Side-chain edits in a minibinder against a Fis family transcriptional regulator

The surface this binder covers is a mostly helical patch on a Fis family transcriptional regulator from Cyanophyceae, where leucine, valine, alanine and methionine side chains lie among charged and polar ones. The binder has 63 residues in three helices. All structures and binding outcomes described here are computed, not measured.

Target sequence: MEPISMIIAALSAGAIAATKDTAGTAVKDAYQGLKTLIKKKFEGDVLGQAMVDAKPEEIKQAEGLLKDKITKAGADQDQEIIKVAQDLLEKVKEQPGGQEIINQTQTNTMSGNTVGGNVNFAPTVQNQG

Starting binder: SKEEIMRNYEEILALAREGGISEDEVDESIRILAQQLGTPLSAIRILLSFLRRIVAKKRAANN

Here is the predicted structure of the unmutated complex.
């Protein structure tokens, strides 16, 4: 929905999807294309460029820093990056197991309520097992 | 834990210098990561992982 969250989700989804044996050329090409565009925005930012190539678990752990760098570089306001990120998410969704990857990579809240709560609805503290 | 933090921070600064990353950027990155992760040690560990990869790639390119 928001550009910065979509870009992060696309990077994470692409990193997960690209490691699967069933990954198609379209997903791999879109993922590489997205990374290339973001790295251009990160010209002179060696750490930012390395973070674009991060593994899925690293993207999750460093999400705040990656968001900060994306915002400072203006990548979340670049229409081409936004369109390629959206296209990558759509291509991943079309693959077997792709919807689960999309659900897994979305950080819909910055609160971090993934432990001890019910992610579908939160009227009680023990809604999921 | 303080000894591990200081030792790893010194390594981060050494790797950052080799990788072309300023001390100001290191400090800012640790601050942002620590706020998200809840501890300075976690922030230092993930930053160290990225820096080691950056330097390893740079050294490999010189072969």
């Amino acid at each position: 929905m928001e550009p910065i969250s979509m870009i992060i989700a696309a990077l994470s989804a692409g990193a997960i999807a690209a490691t699967k044996d069933t990954a198609g050329t379209a997903v791999k090409d879109a993922y590489q294309g997205l990374k290339t565009l973001i790295k251009k925005k990160f010209e002179g930012d060696v750490l930012g460029q390395a973070m674009v190539d991060a593994k899925p678990e690293e993207i999750k752990q460093a999400e705040g820093l990656l968001k900060d760098k994306i915002t400072k570089a203006g990548a979340d306001q670049d229409q081409e990056i936004i369109k390629v990120a959206q296209d990558l998410l759509e291509k991943v969704k079309e693959q077997p197991g792709g919807q689960e990857i999309i659900n897994q990579t979305q950080t819909n809240t910055m609160s971090g309520n993934t432990v001890g709560g019910n992610v579908n609805f939160a009227p009680t503290v023990q809604n999921q097992g | 834990s303080k000894e591990e933090i200081m030792r790893n921070y010194e390594e981060i600064l050494a790797l950052a210098r080799e990788g072309g990353i300023s001390e100001d950027e290191v400090d800012e990155s640790i601050r942002i990561l620590a706020q998200q992760l809840g501890t300075p040690l976690s922030a230092i560990r993930i930053l160290l992982s990225f820096l080691r990869r950056i330097v390893a790639k740079k050294r490999a390119a010189n072969n």

Each candidate is built on the best design so far, called the reference, and compared with it. Edits are always in the binder, and target residues are labelled as such.

1. S49I replaces a helix 3 serine that only grazes target E58. The binder carrying it is predicted to outperform the reference, here the starting design, so the edit is carried forward. Isoleucine has the same marginal contact, and binder R53 now sits near the like charge of target K55. Neither explains the gain.

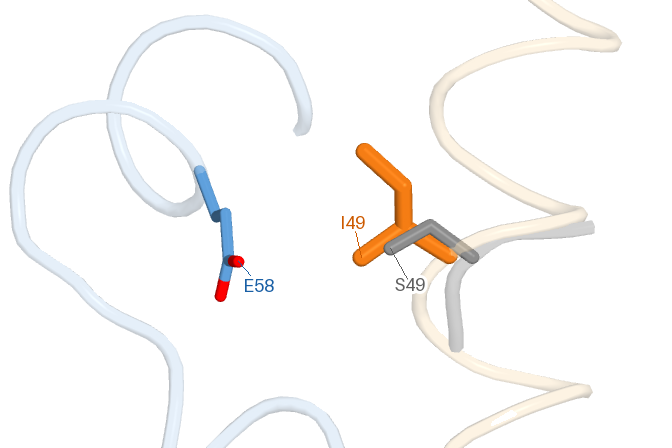
S49I beside target E58, with the old side chain in gray, the new one in orange and the target residue in blue. In every panel, a dashed line is a polar contact in that particular model; a bond that most other predictions lack is treated as absent in the text.

2. E3R/I5T changes two helix 1 residues that have no steady contact with the target. The pair leaves the binder's modelled hold tighter, and both edits are kept. The new residues do not engage the target either. An indirect effect on overall charge or on the helix is possible, but neither edit can be credited separately.

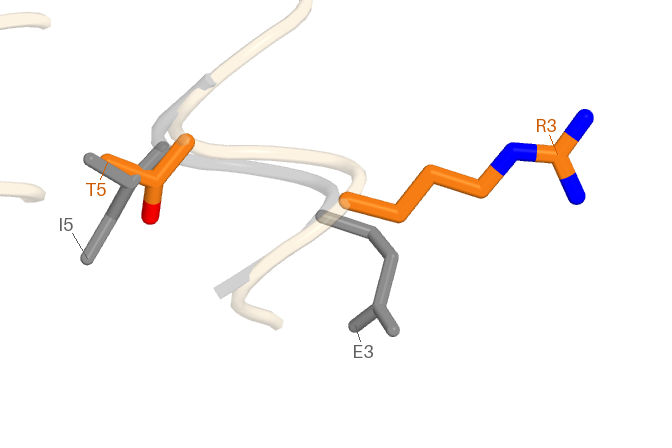
E3R/I5T, with no target residue near enough to draw.

3. R17K/I46L combines a helix 1 position outside the interface with a helix 3 isoleucine that rests against target E58 and Q61. Binding is predicted to be about the same, so the reference stays. Leucine keeps those contacts and adds target A62, which binder F50 gives up, while binder K17 stays uninvolved. This looks like an even trade between neighbouring hydrophobic side chains.

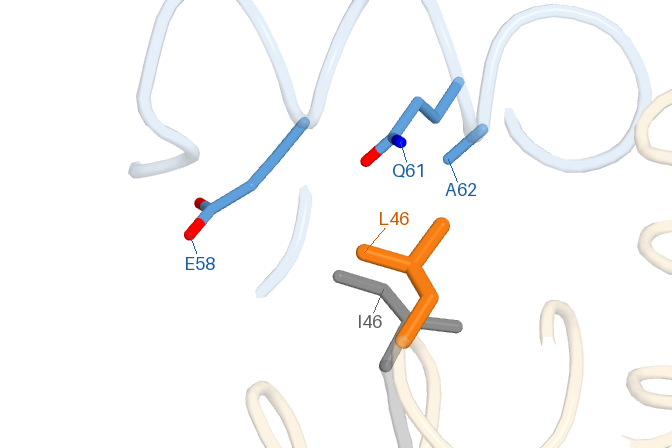
I46L with target E58, Q61 and A62.

4. F50V replaces the helix 3 phenylalanine that spans target L47, M51, A54 and A62. The computed verdict is greatly reduced binding, and the edit is dropped. Valine reaches only target L47, and binder K57 ends up near another positive charge, target K39. A short, branched side chain probably cannot cover the broad nonpolar patch that the ring buries.

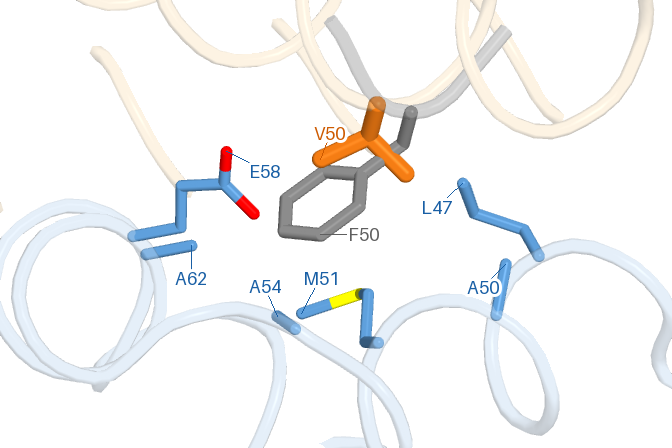
F50V with target L47, A50, M51, A54, E58 and A62.

5. E25W/L33W puts two tryptophans on helix 2. Binder E25 forms a salt bridge with target K69 while lying near the negative charge of target D45, and binder L33 nestles against target A62 and L65. This candidate is predicted to underperform the reference by a wide margin and is discarded. It cannot be placed reliably on the target, so its contacts are unknown. Crowding at position 33 and loss of the salt bridge are both plausible causes.

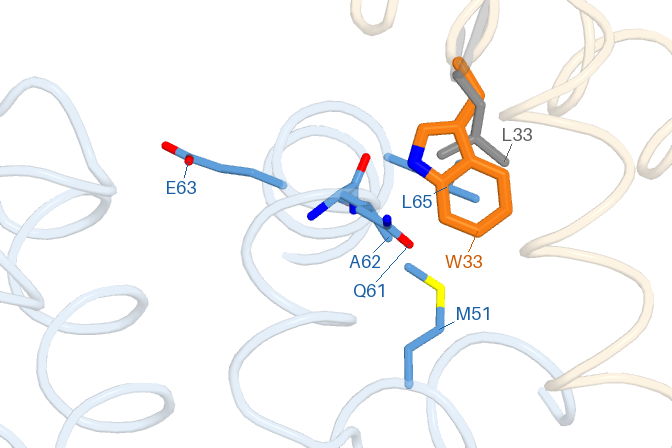
L33W laid onto the earlier design's pose, with target M51, Q61, A62, E63 and L65.

6. I21W/Q36W alters a loop isoleucine lying on target V46 and L47, and a helix 2 glutamine that hydrogen bonds to the backbone of target K60 and G64. The edits leave the predicted hold far looser and are not kept. The binder shifts: its W21 only brushes target V46 and L47, its W36 lies against target G64 and K67, and its F50 picks up target A50. The bulky rings may not fit the original arrangement, though their separate effects are unknown.

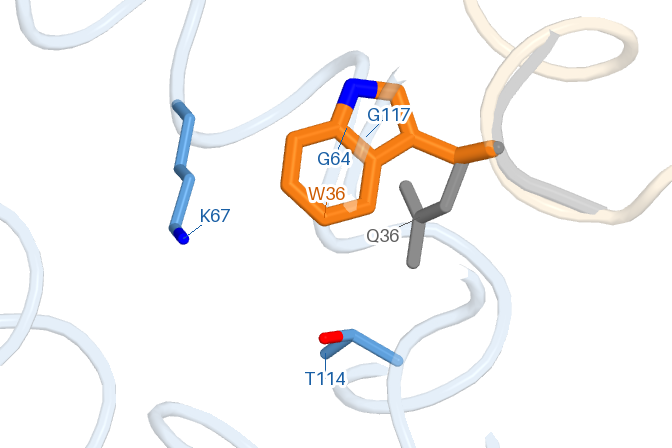
Q36W with the old binder laid onto the new pose, showing target G64, K67, T114 and G117.

7. L33Y changes only the helix 2 leucine that sits against target A62 and L65. Against the reference, it is predicted to make a much poorer binder, so leucine stays. Tyrosine retains both contacts, adds target G64 and hydrogen bonds to the backbone of target Q61. Binder Q36 and F50 also gain packing, on target G64 and E58 respectively. However, binder I21 loses target V46, binder L37 loses target Q61, and binder Q36 loses its bond to target K60. Accommodating the larger ring seems to unsettle the surrounding interface.

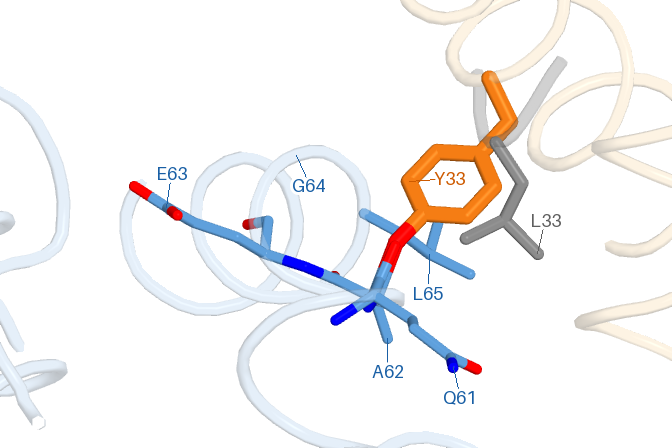
L33Y with target Q61, A62, E63, G64 and L65.

8. Q36L/L37M edits adjacent helix 2 residues: the glutamine bonded to the backbone of target K60 and G64, and the leucine resting on target Q61. The modelled verdict is reduced binding, and neither edit is retained. Binder L36 cannot make side-chain hydrogen bonds and only skims target G64, while binder M37 hardly reaches target Q61. Looser contact along this stretch is the likely cost, but it cannot be assigned to one edit.

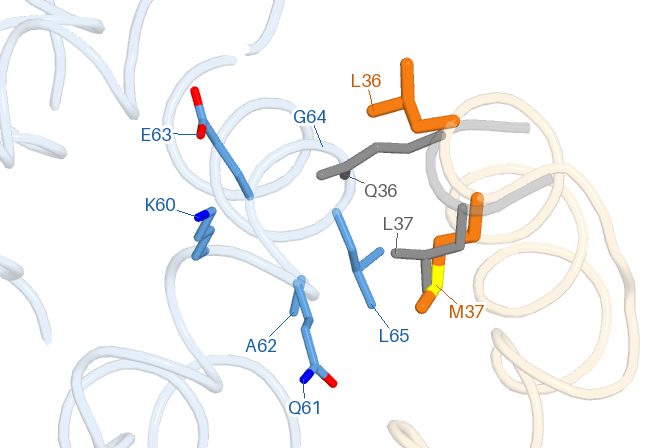
Q36L/L37M with the target stretch from K60 to L65.

9. I21Q/I46V replaces the loop isoleucine on target V46 and L47, and the helix 3 isoleucine on target E58 and Q61. The candidate is expected to underperform the reference and is set aside. Glutamine makes only glancing contact with the nonpolar pair, while valine keeps target Q61 and exchanges target E58 for A62. A polar amide probably suits the loop's partners poorly, although the shorter side chain at binder position 46 may contribute.

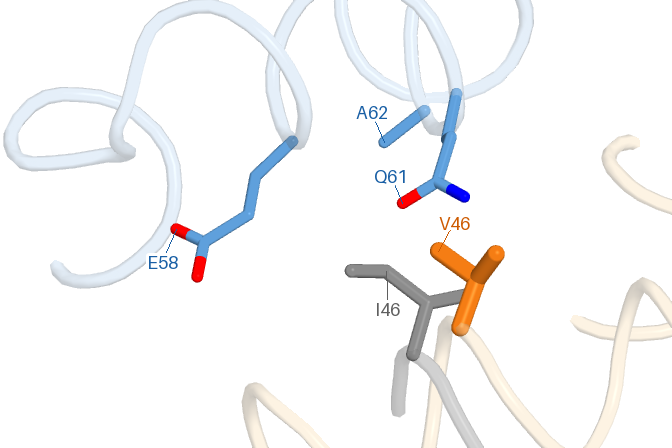
I46V with target E58, Q61 and A62.

10. Q36Y acts alone on the glutamine that bonds to the backbone of target K60 and G64. It leaves the predicted hold about as it was, and the reference stands. Tyrosine gives up those bonds and leans on target G64, and binder F50 gains target A50. The hydrogen bonds therefore appear replaceable, perhaps because packing makes up for them.

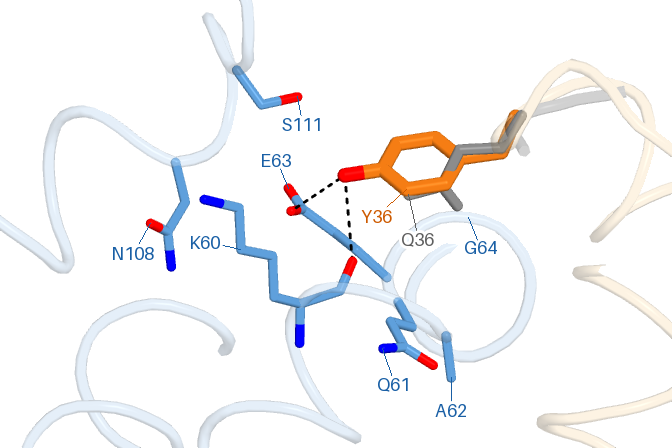
Q36Y with target K60 through G64, N108 and S111.

11. I32L/L47V changes a helix 2 isoleucine touching target L65 and D68, and a helix 3 leucine touching the target's own L47. The pair is predicted to give a poorer binder and is dropped. Binder L32 keeps only target D68, and binder V47 has no lasting contact. Elsewhere, binder Q36 loses its bond to target K60, binder I46 loses target E58, and binder F50 trades target A62 for A50. Both edits look conservative, but reduced packing against the two target leucines may account for the decline.

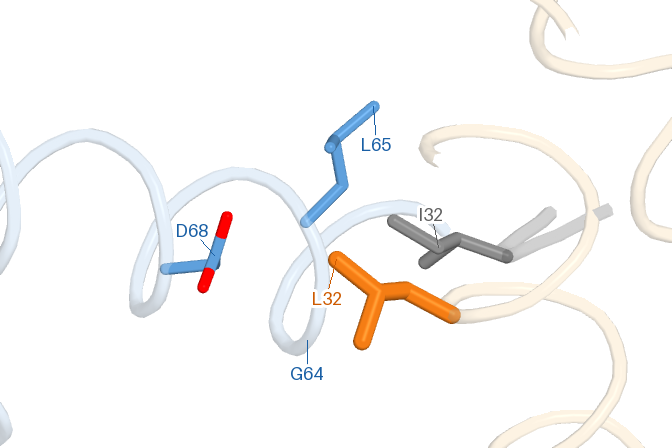
I32L with target G64, L65 and D68.

12. L37Y replaces the helix 2 leucine that lies against target Q61. The computed verdict is sharply reduced binding, so the edit is not adopted. Tyrosine still contacts target Q61 and adds a hydrogen bond to its backbone, while binder I46 moves from target E58 to A62. These modest changes do not explain so large a loss, though the ring may be awkward to fit here.

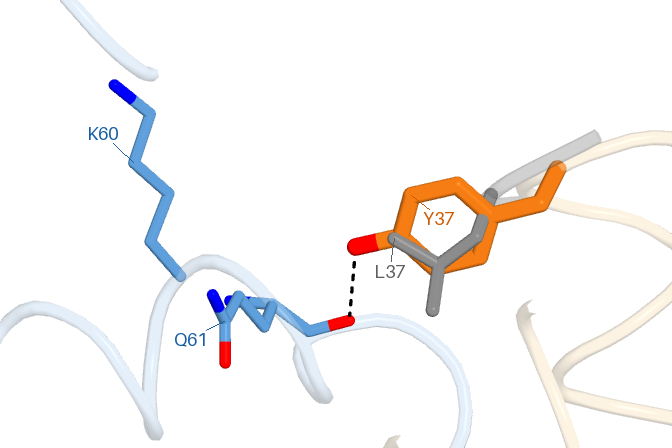
L37Y with target K60 and Q61.

13. Q36K/I46M edits the glutamine bonded to the backbone of target K60 and G64, along with the isoleucine on target E58 and Q61. This candidate roughly matches the reference in predicted binding and does not replace it. Lysine keeps the bond to target K60 and forms a salt bridge with target E63. Methionine adds target A62 to the isoleucine's contacts, while binder I21 loses target V46. The changes may cancel out, and a salt bridge exposed to water often adds little.

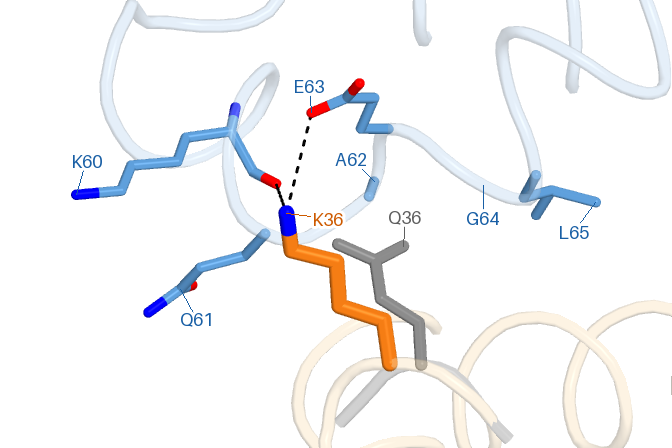
Q36K with the target stretch from K60 to L65.

14. Q36M/F50I changes the same backbone-bonding glutamine and the phenylalanine covering target L47, M51, A54 and A62. Together they leave the modelled hold much looser, and both are discarded. Methionine only grazes target G64, and isoleucine reaches just target M51. The resemblance to F50V suggests that losing the ring is the main cost, although Q36M may add to it.

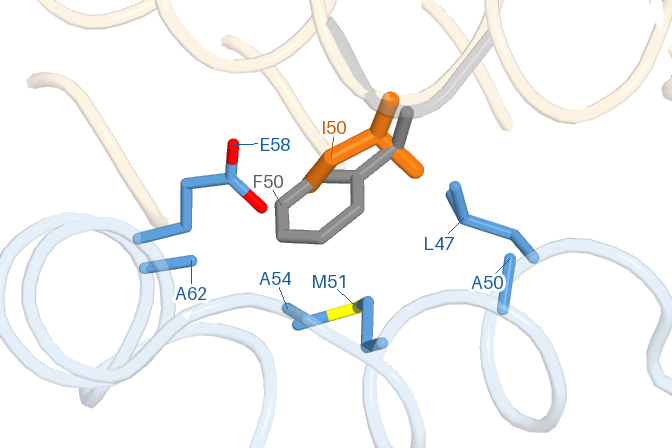
F50I with target L47, A50, M51, A54, E58 and A62.

15. E28Q/L33E alters a helix 2 glutamate in slight contact with target K72, and the leucine on target A62 and L65. Against the reference, the result is predicted to be a poorer binder, and it is not kept. Binder Q28 remains marginal. Binder E33 lies against target A62, G64 and L65 and bonds to the backbone of the latter two, while binder Q36 loses its bond to target K60. Partly burying a charge probably costs more than the new bonds repay.

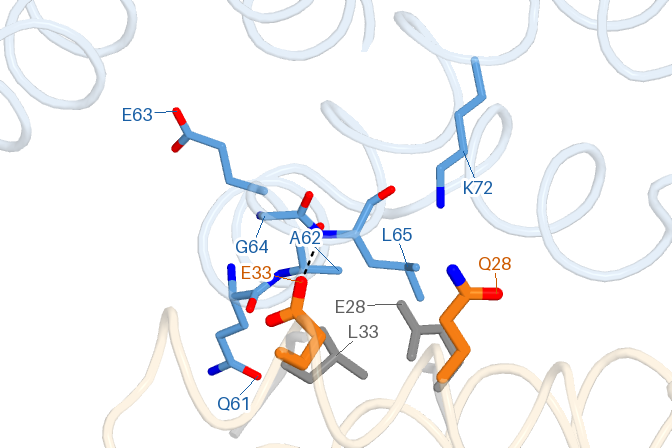
E28Q/L33E with target Q61 through L65 and K72.

16. E23K/P40A changes a helix 2 glutamate and a helix 3 proline, neither in regular contact with the target. The predicted verdict is essentially unchanged binding, and the reference stays. The new residues also remain off the interface, which may be why a charge reversal and the removal of a proline pass with so little effect.

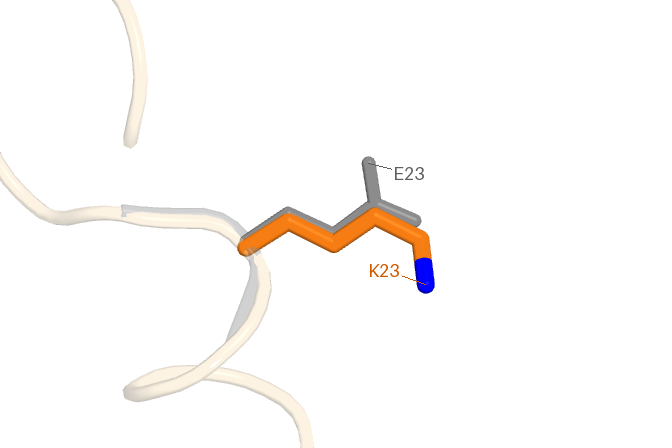
E23K, with no target residue near enough to draw.

17. I12A/I46M pairs a helix 1 isoleucine that does not engage the target with the helix 3 isoleucine on target E58 and Q61. The binder carrying both is predicted to outperform the reference and takes its place. Binder A12 makes no steady contact, and methionine lies on target E58 and A62. Binder Q36 gains a bond to the backbone of target E63, while binder F50 loses target A62. Since I46M gives no net gain alongside Q36K, its effect may depend on its partner edit. The smaller residue at position 12 could let the helices settle differently, but neither edit is tested alone.

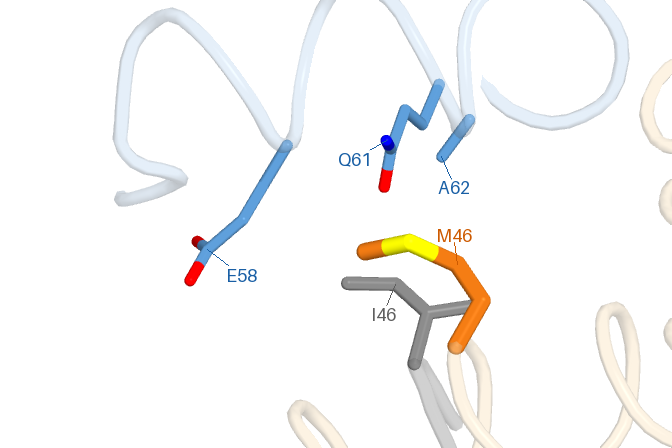
I46M with target E58, Q61 and A62.

The best design overall is candidate 17, which carries E3R/I5T/I12A/I46M/S49I relative to the start. It is predicted to bind far better than the starting design, and its interface is modelled with confidence.

Final binder: SKRETMRNYEEALALAREGGISEDEVDESIRILAQQLGTPLSAIRMLLIFLRRIVAKKRAANN

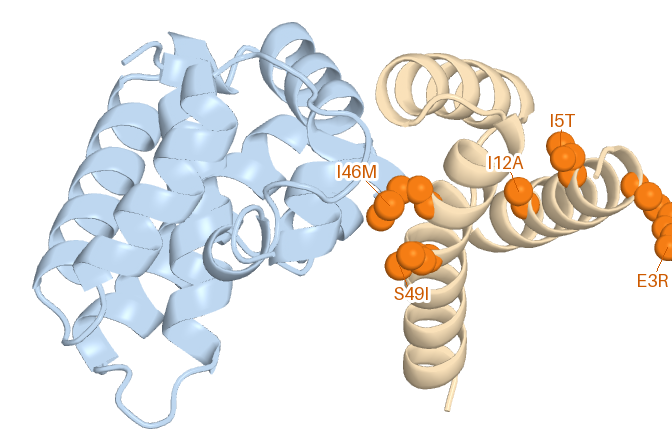
The whole final complex, with the target in pale blue, the binder in pale orange and the side chains that differ from the start as orange spheres.

For this target, the predictions favor closely fitted hydrophobic side chains on binder helices 2 and 3. Keep phenylalanine at binder position 50, over target L47, M51 and A54, and leucine at binder positions 33 and 37, against target A62, L65 and Q61. Single edits support all three choices. Paired edits suggest, less firmly, keeping binder I21, I32 and L47 against the target's valine and leucines. The final model also has binder S29 on target L65, binder I54 on target V46, L47 and A50, and salt bridges from binder E25 and R53 to target K69 and E58, none of them tested alone.

There is more latitude at binder position 36, where glutamine bonds to the target backbone but tyrosine, or lysine alongside I46M, is predicted to do about as well. Binder position 46 appears to accept isoleucine, leucine or methionine. Positions with little or no target contact deserve attention too, since every predicted gain includes an edit at one. The predictions argue against small branched residues at binder position 50, aromatic rings at 33 or 37, and probably a negative charge at 33, even when the replacement brings a new hydrogen bond.